# Substitutions in a minibinder against a DNA repair methyltransferase

The target is methylated-DNA--[protein]-cysteine S-methyltransferase from Betaproteobacteria.

Target sequence: MRTPAQGYSDASFDAVIAFPAMRVAVRTRGATVTAIVYLPPEVPVMAPRNRLAERAARQIERYRADPDTVFDLPLQRCGTPFQRDVWRALERIPRGQTRSYGALARSLGTAARAVGQACGENRFPVVIPCHRVVAASGIGGFAHARGGYLLEAKRWLLAHERAL

Starting binder sequence: SIDEEIAALKALLQFLAELYADLWELFRELAAERDAQADDDDDDDYDEGDGRTERYQRILEEVHGAIKKVKARIDELEAERRRQQ

In silico complex, binder last:
């Protein structure tokens, strides 16, 4: 089990891209993308600092213009086997469609809360489309949040994909 | 000087952005461990924003509030600097 102090690194962001309601930050190490992180919209944008970050930024910016963008990035392998199962299932949700937490949980043989937690723990949002999972009664929360800029970002992503 | 103050605030803003990201990551790790031990939510109306991460969200909101204040101050000083040109 990893302690909180052991989980931090000195890595700064290698790119920060503007979206209407948020910033999308990219972290890289060597030849892999190690994280994509939602940040508040007040954080300054940052030009890519290396070739891989430039590749990631171009694809993310292309997605911002065209929701049918296909991502091709070397993502760091991470997550528990269960988390990876959930994230793989997210990748199968087509642009323009959504799934409820319950429906996804039934397909995976697990509980909706466990799926929702794995969705909120997605290390590569946007690229792995966790925004496509919604509550049965509406858009639901996002990245463990019920409101604020993250919910507005989820609304934008779904509208952008024509899934609302 | 105004330039030195702006530079210091920009450094602070970068620090706060990194802190936000690190806390976000930490709280995900901690939430995952707790929820793996938690059970029992069969509700088809499950919503990712339910109350289990409320404490973590409150901390992130405080850091976001600090980011807003620092950004606003930078904007004020940059506007003042433009007037002095």
């Amino acid at each position: 089990m990893r302690t909180p102090a052991q989980g931090y690194s000195d890595a700064s962001f290698d790119a920060v891209i503007a979206f209407p309601a948020m910033r999308v930050a990219v972290r890289t190490r060597g030849a892999t993308v190690t994280a994509i992180v939602y940040l508040p919209p007040e954080v300054p944008v940052m030009a890519p600092r290396n070739r891989l970050a430039e590749r990631a930024a171009r694809q993310i910016e292309r997605y911002r213009a065209d929701p049918d963008t296909v991502f091709d990035l070397p993502l760091q392998r991470c997550g528990t086997p269960f988390q990876r199962d959930v994230w793989r299932a997210l990748e199968r949700i087509p642009r323009g469609q959504t799934r409820s937490y319950g429906a996804l949980a039934r397909s995976l043989g697990t509980a909706a809360r466990a799926v929702g937690q794995a969705c909120g723990e997605n290390r590569f949002p946007v690229v792995i489309p966790c925004h496509r999972v919604v509550a049965a009664s509406g858009i639901g929360g996002f990245a463990h949040a019920r409101g604020g800029y993250l919910l507005e970002a989820k609304r934008w992503l779904l509208a952008h994909e024509r899934a609302l | 000087s105004i330039d030195e103050e702006i530079a210091a605030l920009k450094a602070l803003l970068q620090f706060l952005a990194e802190l936000y990201a690190d806390l976000w990551e930490l709280f995900r790790e901690l939430a995952a461990e707790r929820d793996a031990q938690a059970d029992d939510d069969d509700d088809d109306d499950y919503d990712e924003g339910d109350g289990r991460t409320e404490r973590y969200q409150r901390i992130l909101e405080e850091v976001h509030g600090a980011i807003k204040k620092v950004k606003a101050r930078i904007d004020e000083l940059e506007a003042e600097r433009r007037r002095q040109q």

All structures and binding changes described here are computed predictions, not measurements.

## Design 1

If you put arginine in place of Gln57 in this binder, predicted binding stays about the same. Either side chain, projecting from the second helix, lies against target His144 and Ala145, so the added charge apparently offers little. The starting sequence remains the working design.

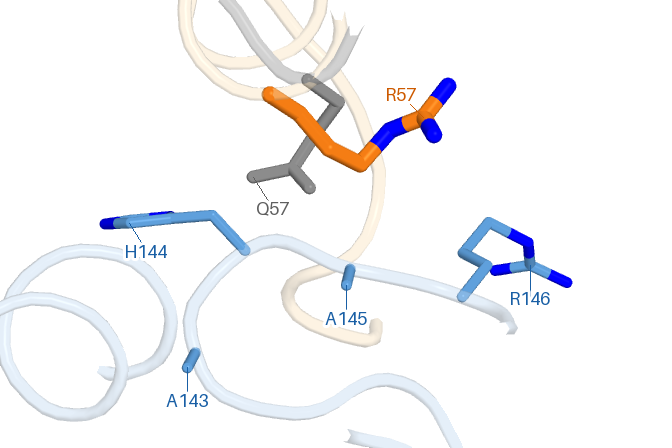
Arginine (orange) in place of binder Gln57 (gray), with target Ala143, His144, Ala145 and Arg146 (blue). Dashes in these pictures mark polar contacts in a single prediction; only those that persist from model to model count as bonds in the text.

## Design 2

Consider leucine in place of binder Ala17, which is predicted to worsen binding greatly. The alanine, in the first helix, rests against target Val43, whereas the variant cannot be placed reliably on the target. Crowding is a plausible but unconfirmed cause. Alanine stays.

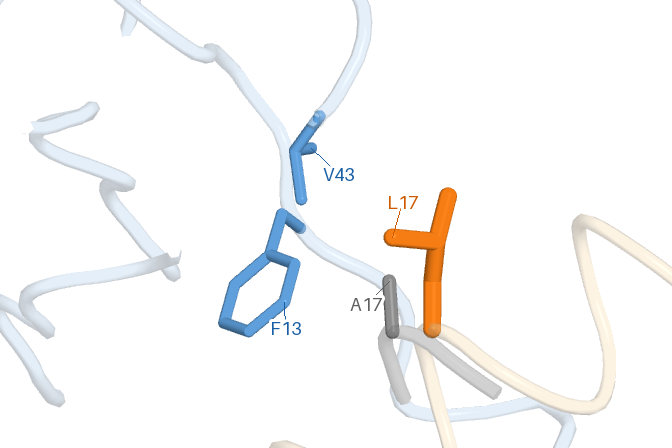
Leucine in place of binder Ala17, with target Phe13 and Val43.

## Design 3

The predicted effect of phenylalanine in place of binder Ala31, glutamate in place of Asp44, alanine in place of Asp47 and arginine in place of Glu48 is roughly neutral. Position 44 loses its salt bridge to target Arg106, and positions 47 and 48 lose their hydrogen bonds. The binder shifts, and its Phe31 meets target His144, perhaps compensating. None is kept.

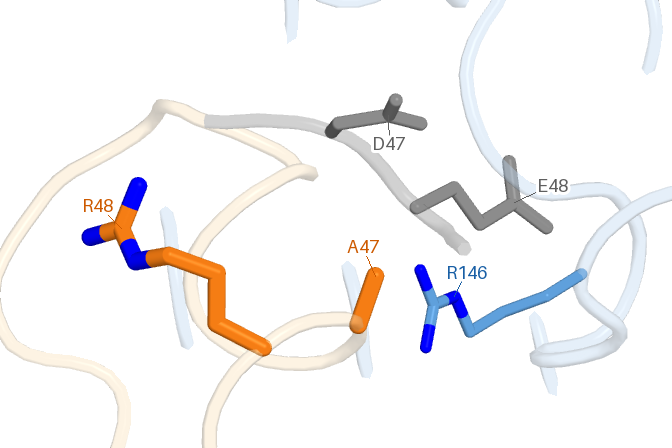
Arginine and alanine in place of binder Glu48 and Asp47, with target Arg146 and the old binder overlaid on the new pose.

## Design 4

Glutamine in place of binder Tyr46 probably improves binding, according to the prediction. The loop tyrosine touches target Tyr101, Ala112, Arg113 and Gly116 and hydrogen-bonds to Gln117; glutamine finds no lasting partner. The binder repositions, however, and its Arg28 bonds to the backbone of target Asn122. The gain may come from this new arrangement. This becomes the working design.

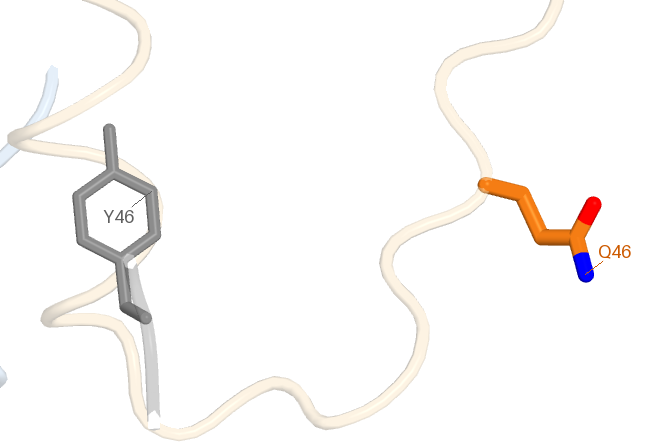
Glutamine in place of binder Tyr46, with the old binder overlaid on the new pose.

## Design 5

The modelled interaction between the target and the variant with arginine in place of Glu33 is essentially unaffected. Reversing this first-helix charge removes a salt bridge to target Arg113. Either the bridge contributes little or new contacts, such as binder Glu18 with target Ser12, offset it. Glutamate stays.

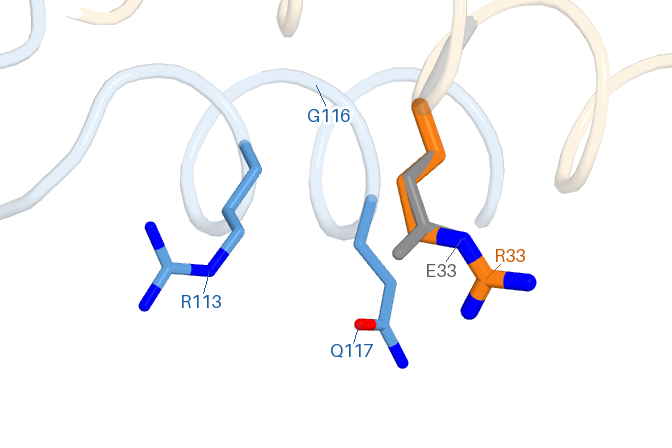
Arginine in place of binder Glu33, with target Arg113, Gly116 and Gln117.

## Design 6

With aspartate in place of binder Ala21, glutamine in place of Glu33, tyrosine in place of His64 and histidine in place of Lys71, the predicted outcome for target engagement is a large loss. No dependable complex emerges. Previously, binder Ala21 touches target Phe13, and binder His64 bonds to target Glu42. Burying a charge against phenylalanine could be costly, but no substitution is isolated. All are dropped.

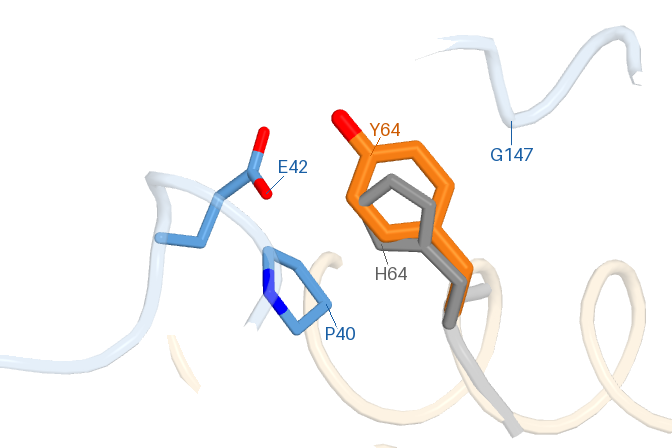
Tyrosine in place of binder His64, overlaid on the earlier pose, with target Pro40, Glu42 and Gly147.

## Design 7

If you put valine in place of binder Ala17, tyrosine in place of Asp22, glutamate in place of Leu26 and methionine in place of Phe27, predicted binding hardly moves. Valine reaches target Phe13 and Leu39 as well as Val43, while position 22 gives up its salt bridge to target Arg27. The other two make no persistent contact. Gains and losses may cancel, and the working design stands.

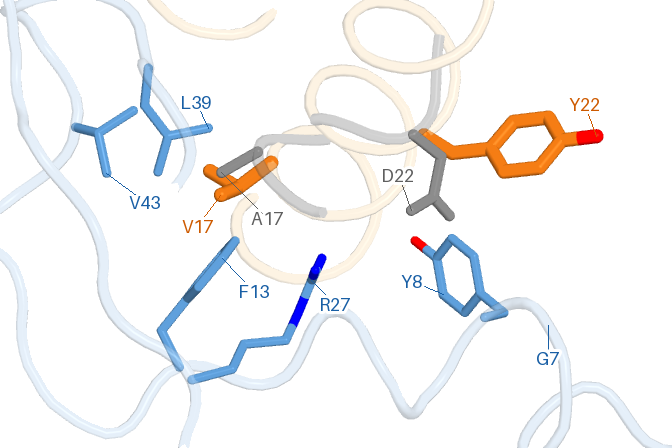
Valine and tyrosine in place of binder Ala17 and Asp22, with target Phe13, Arg27, Leu39 and Val43.

## Design 8

Consider glutamate in place of binder Leu26 alone, which is predicted to improve binding. Neither residue holds onto the target, so direct contacts do not explain the gain. Farther along the first helix, binder Ala31 and Asp35 now reach target Ala143, suggesting an indirect effect on how the helix sits. The substitution is carried forward.

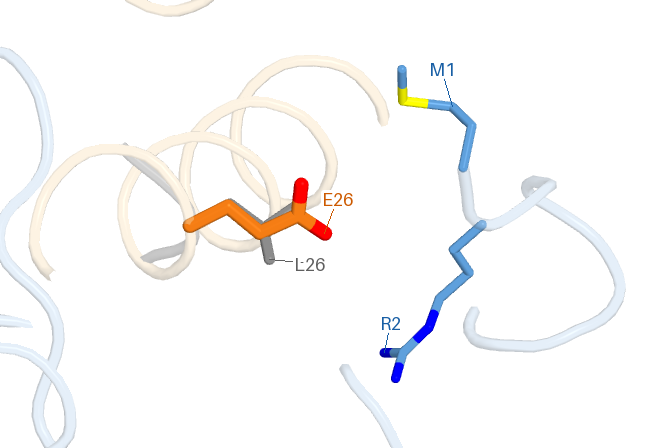
Glutamate in place of binder Leu26, with target Met1 and Arg2.

## Design 9

The effect of tryptophan in place of binder Phe15 on computed binding is about neutral. Neither aromatic side chain engages the target consistently here, so the larger ring system seems to go unused. Phenylalanine stays.

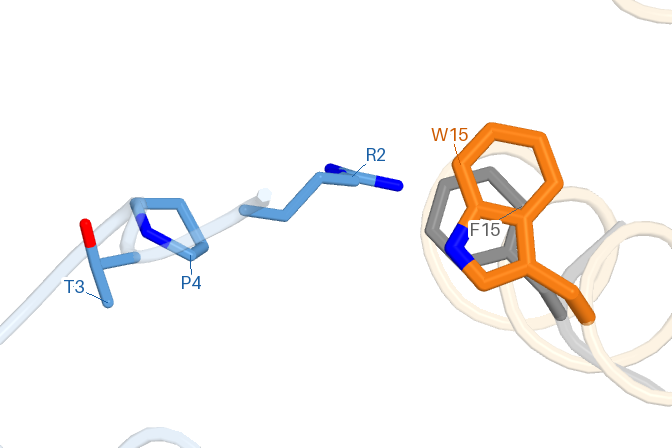
Tryptophan in place of binder Phe15, with target Arg2, Thr3 and Pro4.

## Design 10

Asparagine in place of binder Asp22, valine in place of Leu30, arginine in place of Asp35 and glutamine in place of Asp39 are together expected to impair binding severely. Asp35 bonds to the target backbone at Phe142 and Ala143, and Asp39 does so at Tyr101, Gly102 and Ala136. Their replacements lose these bonds, and the binder moves. Carboxylates suit backbone NH groups, so the first helix may have lost an anchor, although blame cannot be apportioned. All are discarded.

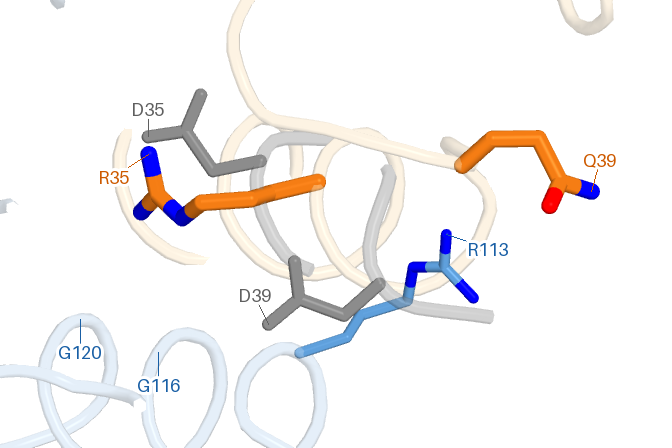
Arginine and glutamine in place of binder Asp35 and Asp39, with target Arg113, Gly116 and Gly120 and the old binder overlaid on the new pose.

## Design 11

The predicted interaction between the target and the variant with lysine in place of Ala31 suffers. Alanine fits against target Ala143, whereas lysine only grazes target Gly141. Binder Asp35 also loses its bond to Ala143, suggesting that lysine disturbs the local fit in this arrangement. Alanine stays.

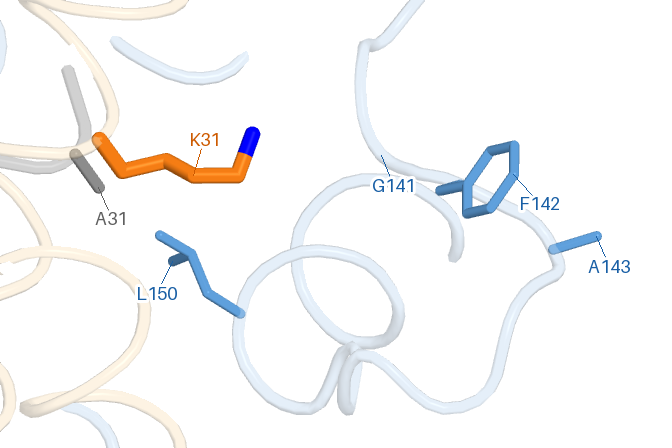
Lysine in place of binder Ala31, with target Gly141, Phe142, Ala143 and Leu150.

## Design 12

With tryptophan in place of binder Gln14, methionine in place of Arg28, serine in place of Ala32 and histidine in place of Lys71, the predicted outcome for target engagement is an improvement. Where glutamine skims the surface, tryptophan spreads across target Ala11, Phe13, Val16, Val43, Pro44 and Met46. Methionine forfeits arginine's bonds to the target backbone, serine makes only glancing contact, and position 71 moves from target Pro44 to Glu42. Covering the hydrophobic patch with a broad indole plausibly drives the gain, but tryptophan is not tested alone. All four join the working design.

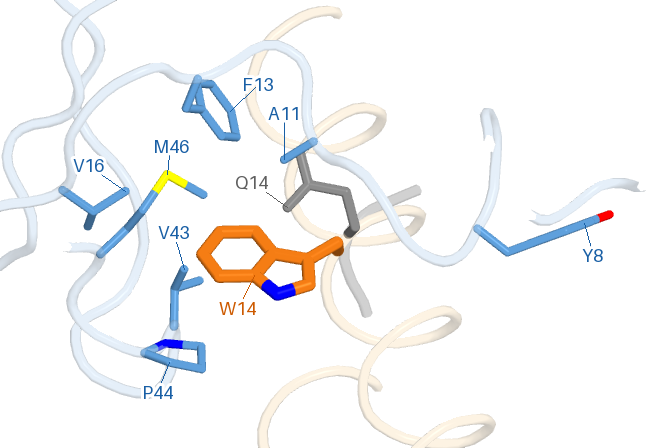
Tryptophan in place of binder Gln14, with target Ala11, Phe13, Val16, Val43, Pro44 and Met46.

## Design 13

If you put arginine in place of binder Ala31, serine in place of Glu33, and tyrosine in place of both Asp35 and Gln46, predicted binding goes down. Tyr35 gains contacts, including target Tyr101 and Val134, but positions 33 and 46 both release target Arg113. Those polar losses may outweigh the added packing, though the cause is not isolated. None is kept.

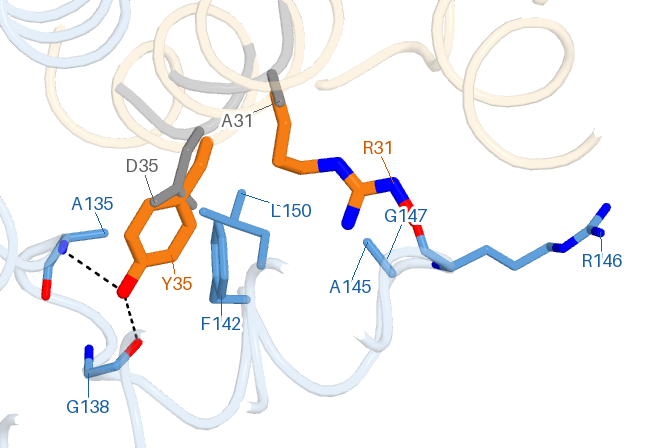
Tyrosine and arginine in place of binder Asp35 and Ala31, with target Ala135, Gly138, Phe142 and Ala145.

## Design 14

Consider leucine in place of both Glu18 and Ile67 of the binder, with asparagine in place of both His64 and Lys68, which sharply worsens predicted binding. Leu18 still touches target Ser12 and Phe13 but cannot reproduce glutamate's hydrogen bonds or its salt bridge to target Arg27. All three second-helix positions leave target Glu42, and the binder shifts. Either set of losses could matter. The working design stands.

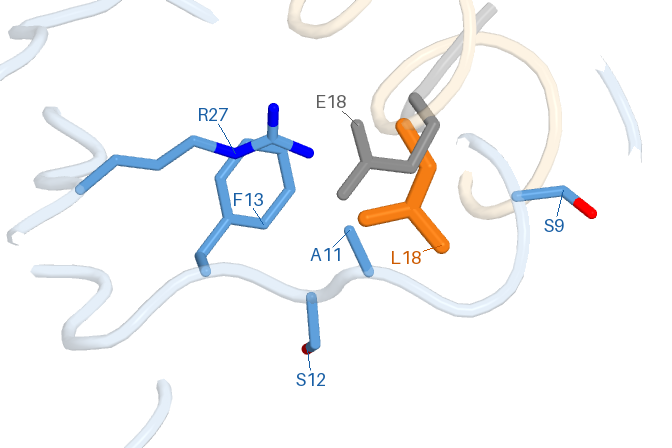
Leucine in place of binder Glu18, with target Ser12, Phe13 and Arg27.

## Design 15

The effect of phenylalanine in place of binder Asp35 on predicted binding is roughly neutral. Contact passes from target Gly141 to Phe142. The aspartate no longer bonds to the target backbone in the working design, which may explain why it is replaceable. It is nevertheless retained.

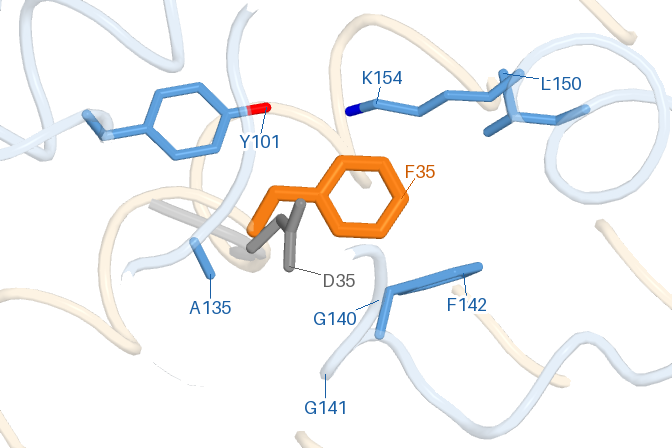
Phenylalanine in place of binder Asp35, with target Tyr101, Gly141 and Phe142.

## Design 16

Lysine in place of binder Ala31, tried on the current working design, is expected to make little difference to binding. Alanine now only brushes target Phe142, and lysine lies against that ring. The contacts with target Ala143 that lysine disrupts in design 11 are already absent, so there may be less to lose. Alanine stays.

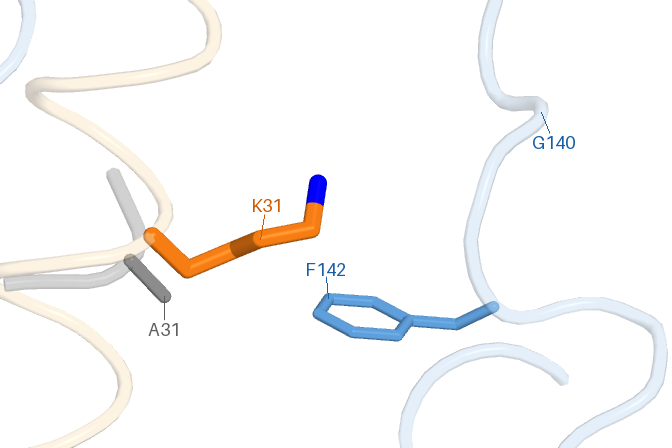
Lysine in place of binder Ala31, with target Gly140 and Phe142.

## Design 17

The modelled interaction between the target and the variant with tyrosine in place of Ala21 suffers greatly. Alanine sits against target Phe13, while tyrosine reaches target Arg27 and Val37 instead. Binder Phe15, Tyr20 and Phe27 each lose a contact, suggesting that the bulky ring keeps the first helix from seating closely. The substitution is dropped.

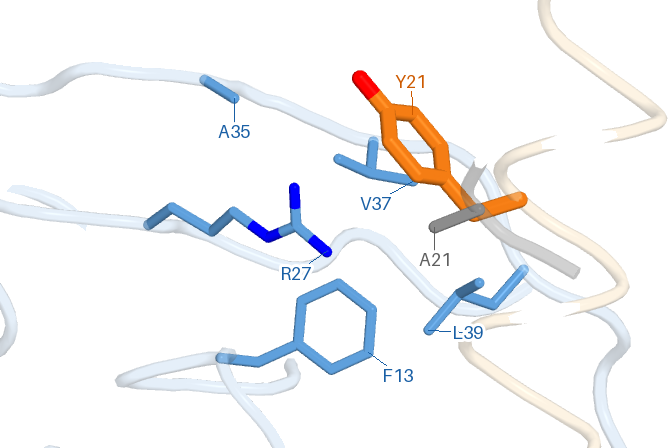
Tyrosine in place of binder Ala21, with target Phe13, Arg27 and Val37.

## The resulting binder

Design 12 is the best overall, with predicted binding far better than at the start. It carries Trp14, Glu26, Met28, Ser32, Gln46 and His71.

Final binder sequence: SIDEEIAALKALLWFLAELYADLWEEFMELASERDAQADDDDDDDQDEGDGRTERYQRILEEVHGAIKKVHARIDELEAERRRQQ

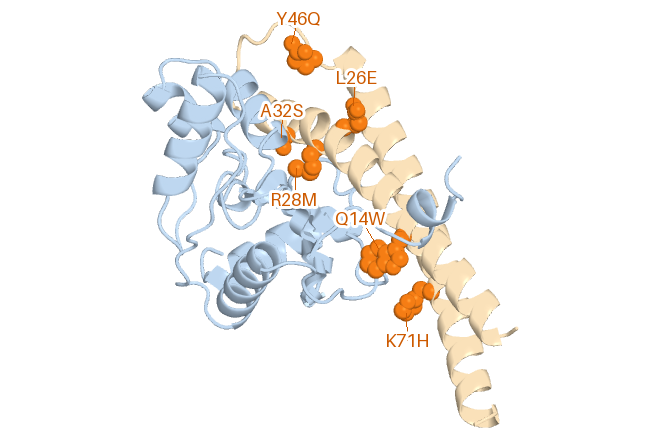
The final complex, with the target pale blue, the binder pale orange and side chains that differ from the start as orange spheres.

## What this target asks of a binder

The predictions favor a first helix that lays aromatic side chains on nonpolar target surface: binder Trp14 on the patch around target Phe13 and Val43, Tyr20 on target Leu39, Pro40 and Tyr149, and Trp24 and Phe27 near target Leu150. The individual contributions of these rings are untested. Between them, binder positions 17 and 21 favor small residues. Alanine suits both, and valine appears tolerable at 17.

The favored design also retains polar partners: binder Glu18 for target Ser12 and Arg27, binder Glu33 and Gln46 for target Arg113, binder Asp39 for the target backbone, and binder His64 for target Glu42. Support for these pairings comes mostly from combined substitutions. Single substitutions favor glutamate at binder position 26 and glutamine at 46, apparently through indirect effects.

The predictions argue against leucine at binder position 17, bulk at 21, and removing several polar anchors together. Added contacts alone are a poor guide, and positions such as 31 need reassessing whenever the surrounding interface changes.